Nanobody binding to a GntR family transcriptional regulator

An arginine projects from a helix at this site, setting a positive charge beside a patch of leucines and other nonpolar side chains. It belongs to the target, a GntR family transcriptional regulator from Alphaproteobacteria. All structures and effects described here come from calculation, and none from experiment.

Target sequence: MFSSAFCWCKLPKNEKDPSPVNVPNTPSVTPAEGGQKLPAHELVYQRLRAQILFGELAPGQAVTIQGLVEALDSGMTPVREAIRRLISDGALVFQGNRRVSVPELRAEDVDELIYARKTMECELARRAATRIPSASVDALEALDLRLDTAIANGDVAGYLGLNYEFHSMLNEYADAPILADLADRLWLRFGPSLRVVCGRFGTQSFPDRHKDILEGLRKKDADLVSLAMERDVLQGMEQVRAGLTPIN

Starting nanobody: QVQLVESGGGSVQPGESLRLSCQASGRNIIDYTFAWYRQAPGKQRELVARINILGKTTYGDSAWGRFTISRDNTRNTVYLQMTSLNVEDTAVYYCNGRKVNLFRPTPGDSYWGRGTQVTVSS

A model of the two together, with the target as the first chain:
Amino acid sequence: MFSSAFCWCKLPKNEKDPSPVNVPNTPSVTPAEGGQKLPAHELVYQRLRAQILFGELAPGQAVTIQGLVEALDSGMTPVREAIRRLISDGALVFQGNRRVSVPELRAEDVDELIYARKTMECELARRAATRIPSASVDALEALDLRLDTAIANGDVAGYLGLNYEFHSMLNEYADAPILADLADRLWLRFGPSLRVVCGRFGTQSFPDRHKDILEGLRKKDADLVSLAMERDVLQGMEQVRAGLTPIN
Amino acid sequence: QVQLVESGGGSVQPGESLRLSCQASGRNIIDYTFAWYRQAPGKQRELVARINILGKTTYGDSAWGRFTISRDNTRNTVYLQMTSLNVEDTAVYYCNGRKVNLFRPTPGDSYWGRGTQVTVSS
């Protein structure tokens, strides 16, 4: 549950950046994202996307477009362009009065997500099993150990980020960019709900399906990896479904 | 939950250059604003440079025209390239990171490194 964290007593009254308006710029300082210069709307998209994916905006919670412009210290145009892309991705909807929100999931949406995720992510995992080098399986295992630590510490943000990274890294080895892109867009649709579930139920101890996936990868057993992925998808999505039920 | 470790400090002569690095660990830095501050003995800590989540930079008066802040989000590293150093640049340089809350009005947590010494002497 993401209740409002804002408290007027916690707002820093004198927290301001130094004024940049009277300091001429030095040589170009455009950041290199993966070694390439990115347009403003792409940077805004990536920043909003990351925080939406990991549930910084809860399902049904709305924000104003002007508020995002201010928080990003950006122009209105790049923010509007990024928002249009996020709406096309299914990550945001217009709410009227210049606001956007994360769509709320219905139970039938969960069923559709299960079908889509099983279809795409199990196939991605199957393909990755025949292509992934041993050194990359070692990297996934190291990542999963960090995930174990986040679970043990009740670190919701760490769990969500590391879990996404595990799946994203595995999918890269499938050499199936259309499927990987589609799967990635599905994660935007349920990621905010996964944050709510983690806040409501904790980083609960479940059968560790990532370890089953790693076992299949070590054996180069594509059928075992695909089955382990199916079980991981089902486990996560049933947690999301359980989070849709009101507390009695 | 972000840990910051500065490196690249040392002793140099006036006119020379140094590149400071700030390595972040624990979290992806994509959502963080970073800054370099410095403090000479007996003086107040002062802003040297800041870089926000979109890569926009601002510079303190003493750094303008000589220093460049940059970030490499894939390496979780922030840099300060210092050129044309003079004796007045002698200080401990600190890396600061602060999470940006895009969907909440409350400023995020702020983290500091332990600092790295830069000494400019003839």

Numbering is sequential along each chain and follows no antibody scheme. At the start, L102 and F103 of the binder's CDR3 loop lie against the patch around target L48, while CDR1 and CDR2 both reach the arginine, target R47. Each variant is made from and compared with the reference, the best design so far.

1. N52R, in CDR2, lowers predicted affinity. The asparagine only grazes target L72 and D73, whereas the arginine forms a salt bridge with D73 and the pose shifts. The new contact does not explain the decline.

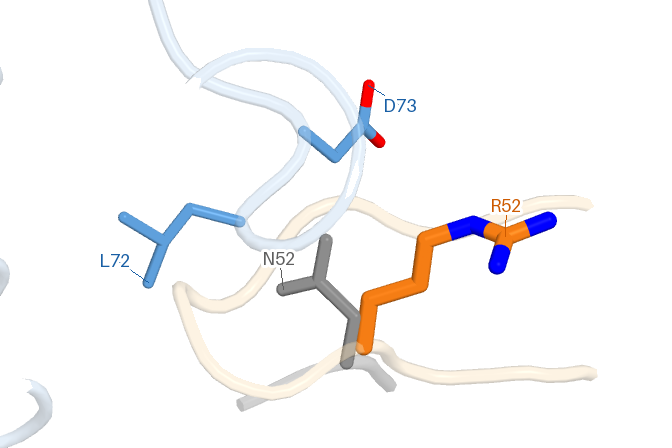
N52R beside target L72 and D73, with the old side chain gray, the new one orange and the target's residues blue. Dashes in these pictures mark polar contacts in a single prediction; the text goes by what most predictions agree on, which may be fewer bonds.

2. R50Y in CDR2, with R104V and T106W in CDR3, is strongly disfavored by the calculation. Of the three original residues, only R104 has steady contacts, pairing with target E56 while lying near the like charge of target R195. Valine cannot keep that salt bridge, but the variant has no reliable pose and the cause is unresolved.

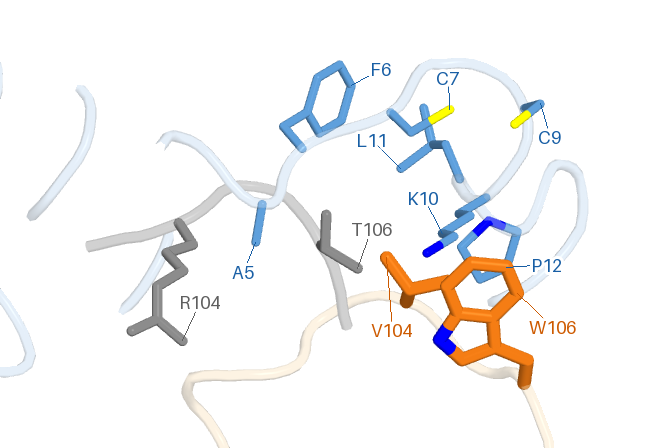
T106W and R104V laid onto the earlier pose, near target F6, C7, C9 and K10.

3. I30D in CDR1, with L54W and G55K in CDR2, gives a far poorer predicted binder. In the reference, binder I30 rests on target R47, binder L54 on target L43, V44, L72 and S74, and binder G55 skims target P31. The variant cannot be placed with confidence. Added bulk in CDR2 may be responsible, though no replacement is isolated.

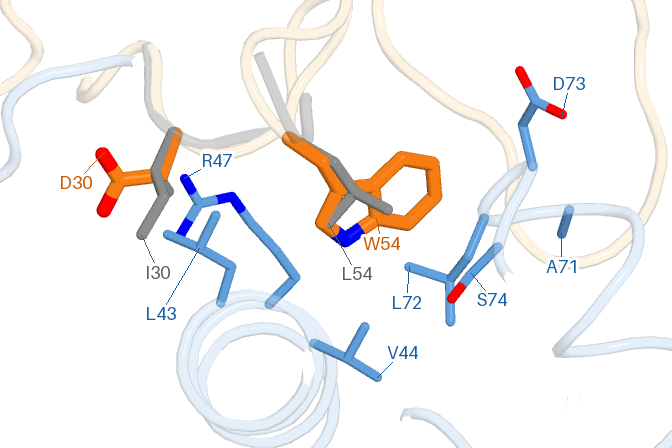
L54W and I30D laid onto the earlier pose, with target L43, V44, R47 and L72.

4. With K99Y in CDR3, predicted affinity rises. The lysine's salt bridge to target E56 gives way to a hydrogen bond and packing from the tyrosine. As the pose shifts, binder D31 gains a salt bridge to target R47 and binder N101 settles against E56, while binder I53 loses its backbone hydrogen bond to R47 and binder L54 leaves target V44. The benefit may come from this rearrangement as well as the ring itself. This variant becomes the reference.

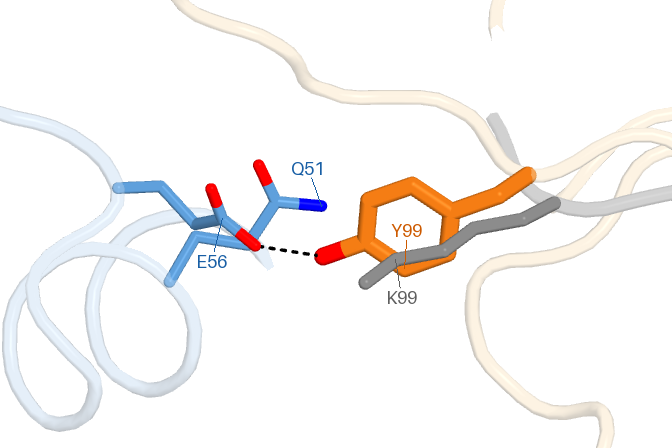
K99Y with target Q51 and E56.

5. Y59F in CDR2, plus Y99H and N101D in CDR3, makes the modelled interface deteriorate sharply. Binder Y59 has no lasting contact, but Y99 and N101 both hydrogen-bond to target E56. An aspartate beside that glutamate could be repelled, although with three changes and no dependable pose this is conjecture.

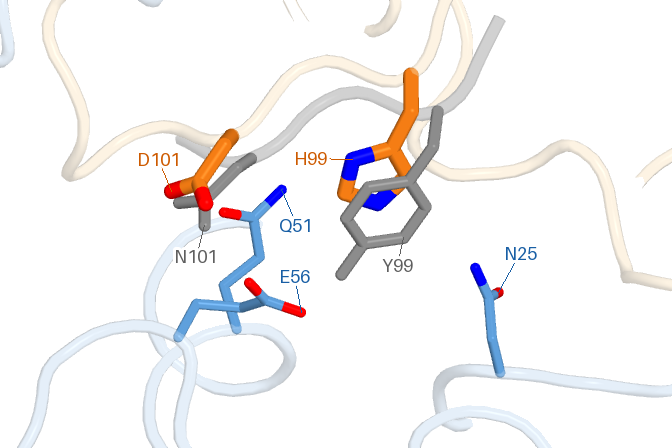
N101D and Y99H with target N25, Q51 and E56.

6. N28D and D31L in CDR1, together with N101S in CDR3, are expected to hurt greatly. Binder N28 has no stable partner to lose. Leucine, however, cannot reproduce the salt bridge from binder D31 to target R47, and serine may be too short to reach target E56. No convincing pose emerges to separate these possibilities.

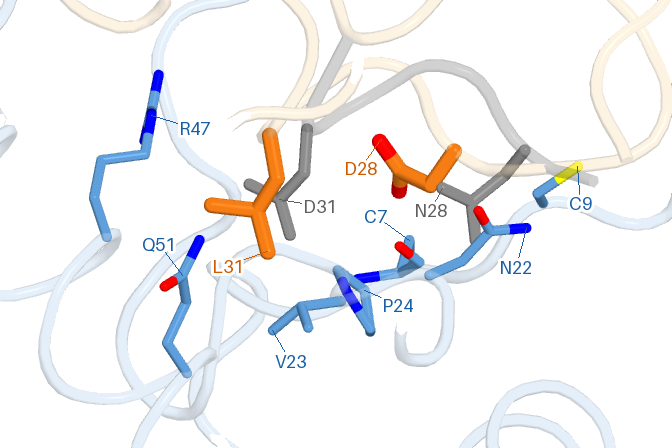
D31L and N28D with target N22, P24, R47 and Q51.

7. N28S, in CDR1, leaves predicted affinity essentially unchanged. The pose shifts, but neither side chain holds a steady contact with the target, which fits a neutral result. The reference keeps N28.

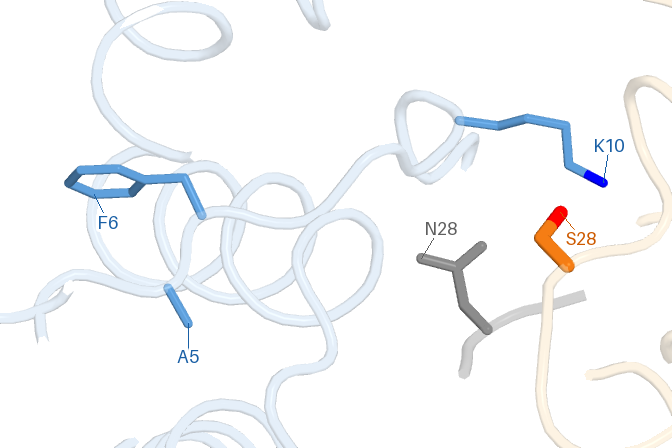
N28S with target A5, F6 and K10.

8. With L54N in CDR2, predicted affinity falls steeply. The leucine lies against target L72, whereas the asparagine hydrogen-bonds to the backbone of target L72 and D73 in a different pose. Polar bonds seem a poor substitute for a well-fitted nonpolar contact here.

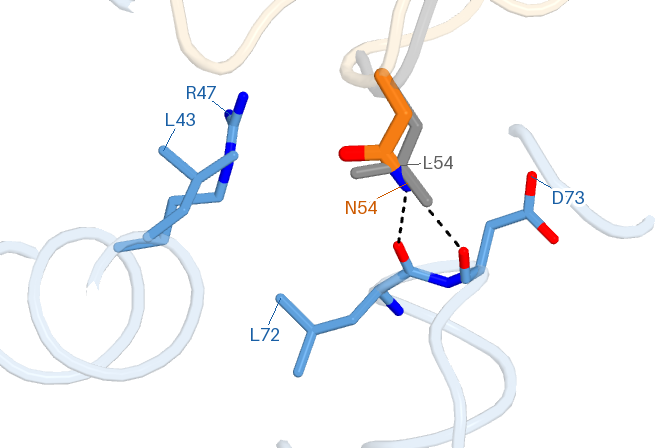
L54N, with the old binder laid onto the new pose, near target L43, R47, L72 and D73.

9. D31W, in CDR1, is heavily disfavored by the calculation. Tryptophan spreads over target R47, A50 and Q51 but gives up the aspartate's salt bridge to R47. Binder I53 and L54 regain earlier contacts, while binder I30 and Y99 lose their packing against target R47 and E56, respectively. Charge pairing appears to matter more than bulk at this position.

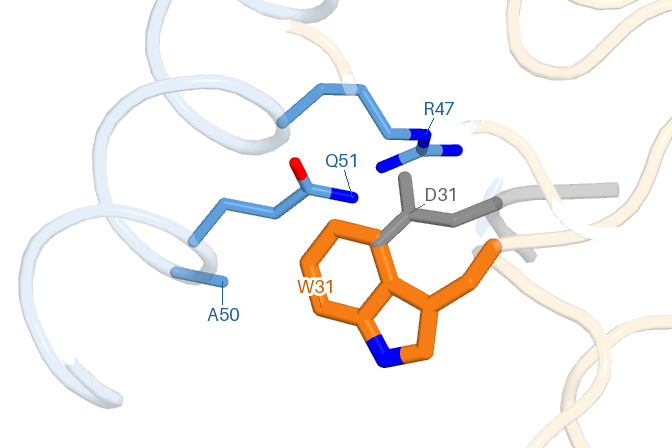
D31W with target R47, A50 and Q51.

10. N52E and L54V in CDR2, with F103Y in CDR3, yield a much poorer predicted binder. Its placement is uncertain, and each replacement is suspect. Glutamate brings a like charge toward target D73, valine has less reach toward target L72, and tyrosine adds a hydroxyl where binder F103 sits among target L48, I52, L57, V63 and L68.

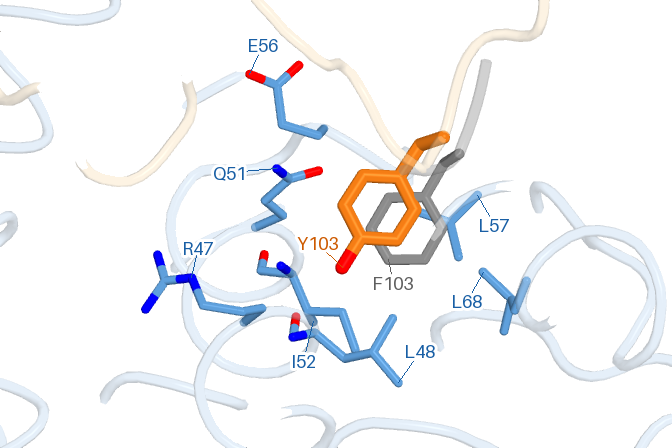
F103Y laid onto the earlier pose, among target L48, I52, L57 and L68.

11. With I30D in CDR1, and R104K and D109P in CDR3, the modelled interface improves. Aspartate keeps the isoleucine's packing against target R47 and adds a salt bridge, so two binder carboxylates now meet that arginine. Binder D31 also gains a hydrogen bond to target Q51, and binder L54 returns to target V44. Binder positions 104 and 109 have no steady contact in either design, making D30 the likeliest contributor, though this variant does not isolate it. All three replacements pass into the new reference.

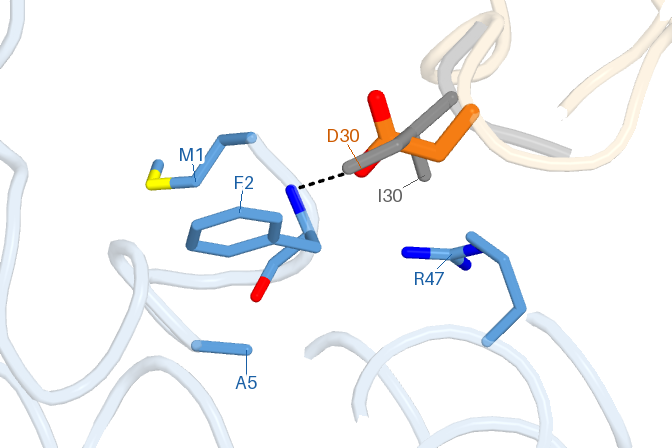
I30D with target M1, F2, A5 and R47.

12. D30I in CDR1, T58S in CDR2 and Y99D in CDR3 together lower predicted affinity greatly. The binder adopts a different pose, in which I30 touches target R47 without a salt bridge and D99 lacks the tyrosine's hydrogen bond to target E56. Binder position 58 stays uninvolved. Either loss could contribute, as could repulsion between the new aspartate and E56.

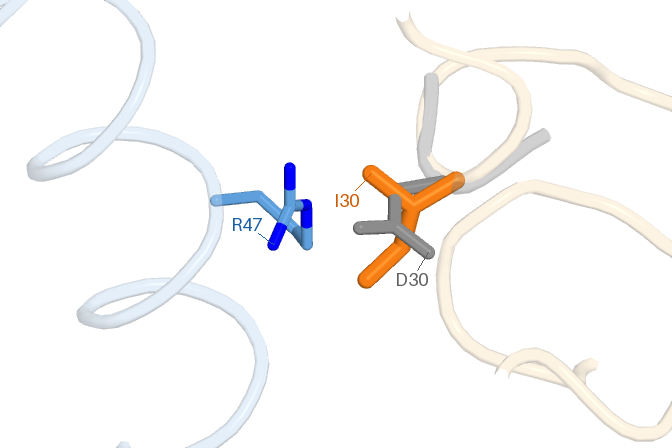
D30I beside target R47, with the old binder laid onto the new pose.

13. F103W, in CDR3, is expected to hurt. Tryptophan retains every partner of the phenylalanine and adds target L92, while in the shifted pose binder R27 reaches target N22 and binder Y99 reaches target P20 and V21. These added contacts do not account for the result; perhaps the larger ring fits the patch less comfortably.

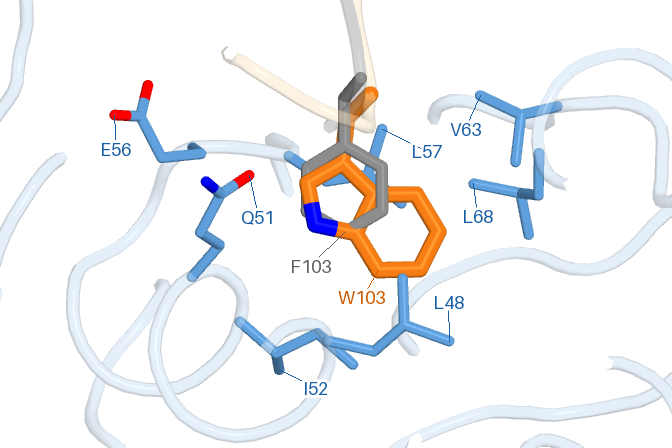
F103W among target L48, I52, L57, V63 and L68.

14. With F103Q, at the same position, the modelled interface deteriorates severely. Glutamine hydrogen-bonds to target Q61 but, of the ring's partners, keeps only target L57 and V63. Binder N101 also loses hold of target E56, although CDR1 and CDR2 pick up contacts. The largely nonpolar patch probably needs a hydrophobic side chain to cover it.

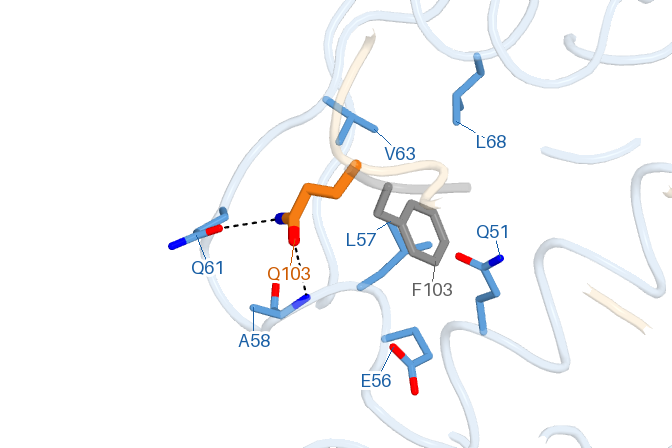
F103Q with target E56, L57, Q61 and V63.

15. Y99K, restoring the starting residue in CDR3, is strongly disfavored by the calculation. The tyrosine's hydrogen bond to target E56 disappears, and the lysine does not recover its original salt bridge. Binder I53 regains its backbone bond to target R47, but binder D30 and D31 both lose their salt bridges to it. This suggests that Y99 supports the pose in which CDR1 meets the arginine.

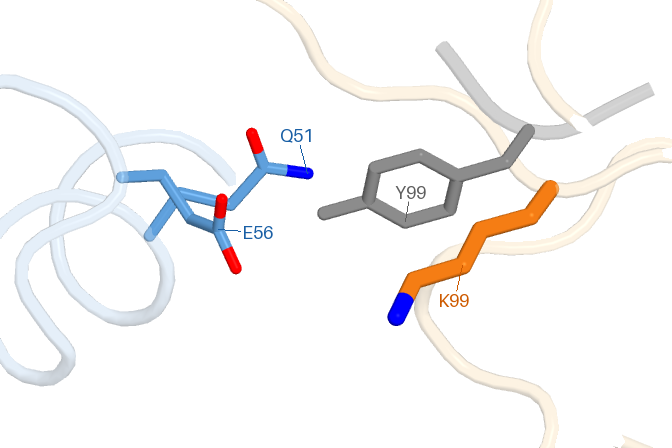
Y99K with target Q51 and E56.

16. N28T and D31N in CDR1, with N52S in CDR2, make a poorer predicted binder. Binder T28 gains a backbone hydrogen bond with target V23 and leans on target P24, while binder S52 finds no steady partner. Binder N31 keeps the contacts with target Q51, but neither it nor D30 forms a salt bridge with target R47. That loss plausibly outweighs the gains, though the replacements are not tested separately.

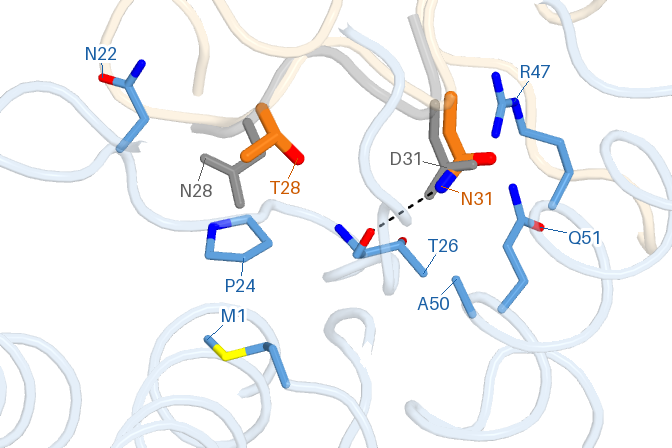
D31N and N28T with target P24, R47 and Q51.

17. With L54E in CDR2, predicted affinity falls sharply. The leucine nestles against target L43, V44 and L72, and the glutamate variant has no trustworthy pose. Placing a charge against this nonpolar surface is probably costly.

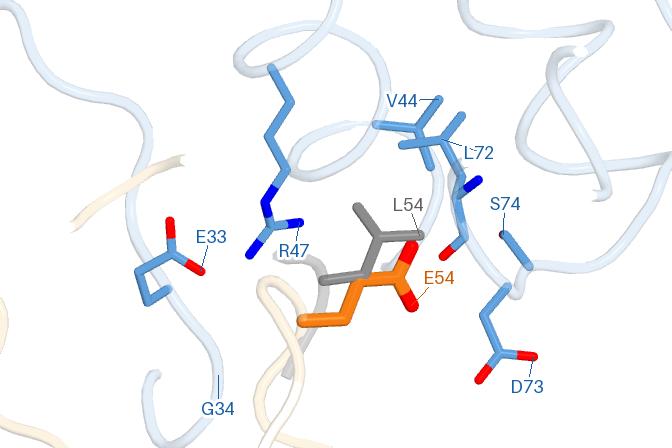
L54E with target V44, R47, L72 and D73.

The best design overall is variant 11, which carries I30D, K99Y, R104K and D109P. It is a far better predicted binder than the starting nanobody, and its interface is modelled with confidence.

Final nanobody: QVQLVESGGGSVQPGESLRLSCQASGRNIDDYTFAWYRQAPGKQRELVARINILGKTTYGDSAWGRFTISRDNTRNTVYLQMTSLNVEDTAVYYCNGRYVNLFKPTPGPSYWGRGTQVTVSS

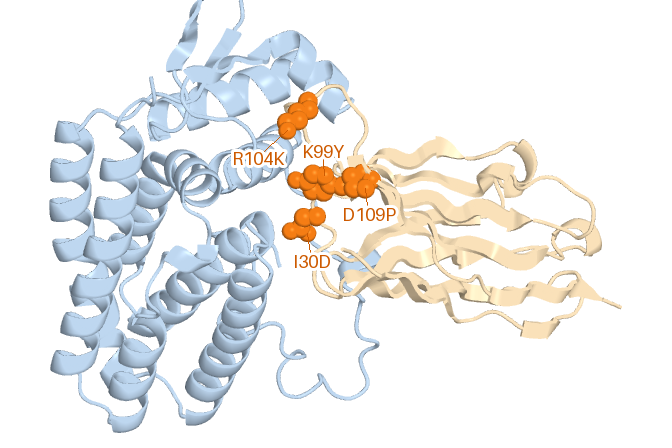
The whole final complex, with the target pale blue, the binder pale orange and the side chains that differ from the start as orange spheres.

The predictions favor a hydrophobic center with polar partners around it. Binder L102 and F103 cover the patch around target L48, with phenylalanine preferred to both tryptophan and glutamine, and binder L54 supplies a medium-sized nonpolar side chain for target L43, V44 and L72. Aspartates at binder positions 30 and 31 pair with target R47, while neutral hydrogen-bond donors, binder Y99 and N101, meet target E56. The model also shows backbone bonds from binder V100 and L102 to target Q51, and salt bridges from binder R19, R27 and K56 to target E33, D155 and D73, respectively, although none of these binder positions is varied.

The calculation disfavors polar side chains at binder positions 54 and 103, tryptophan at 31 or 103, a charge at 99, arginine at 52, and changes that break the salt bridges to target R47. Extra contacts alone do not ensure higher predicted affinity.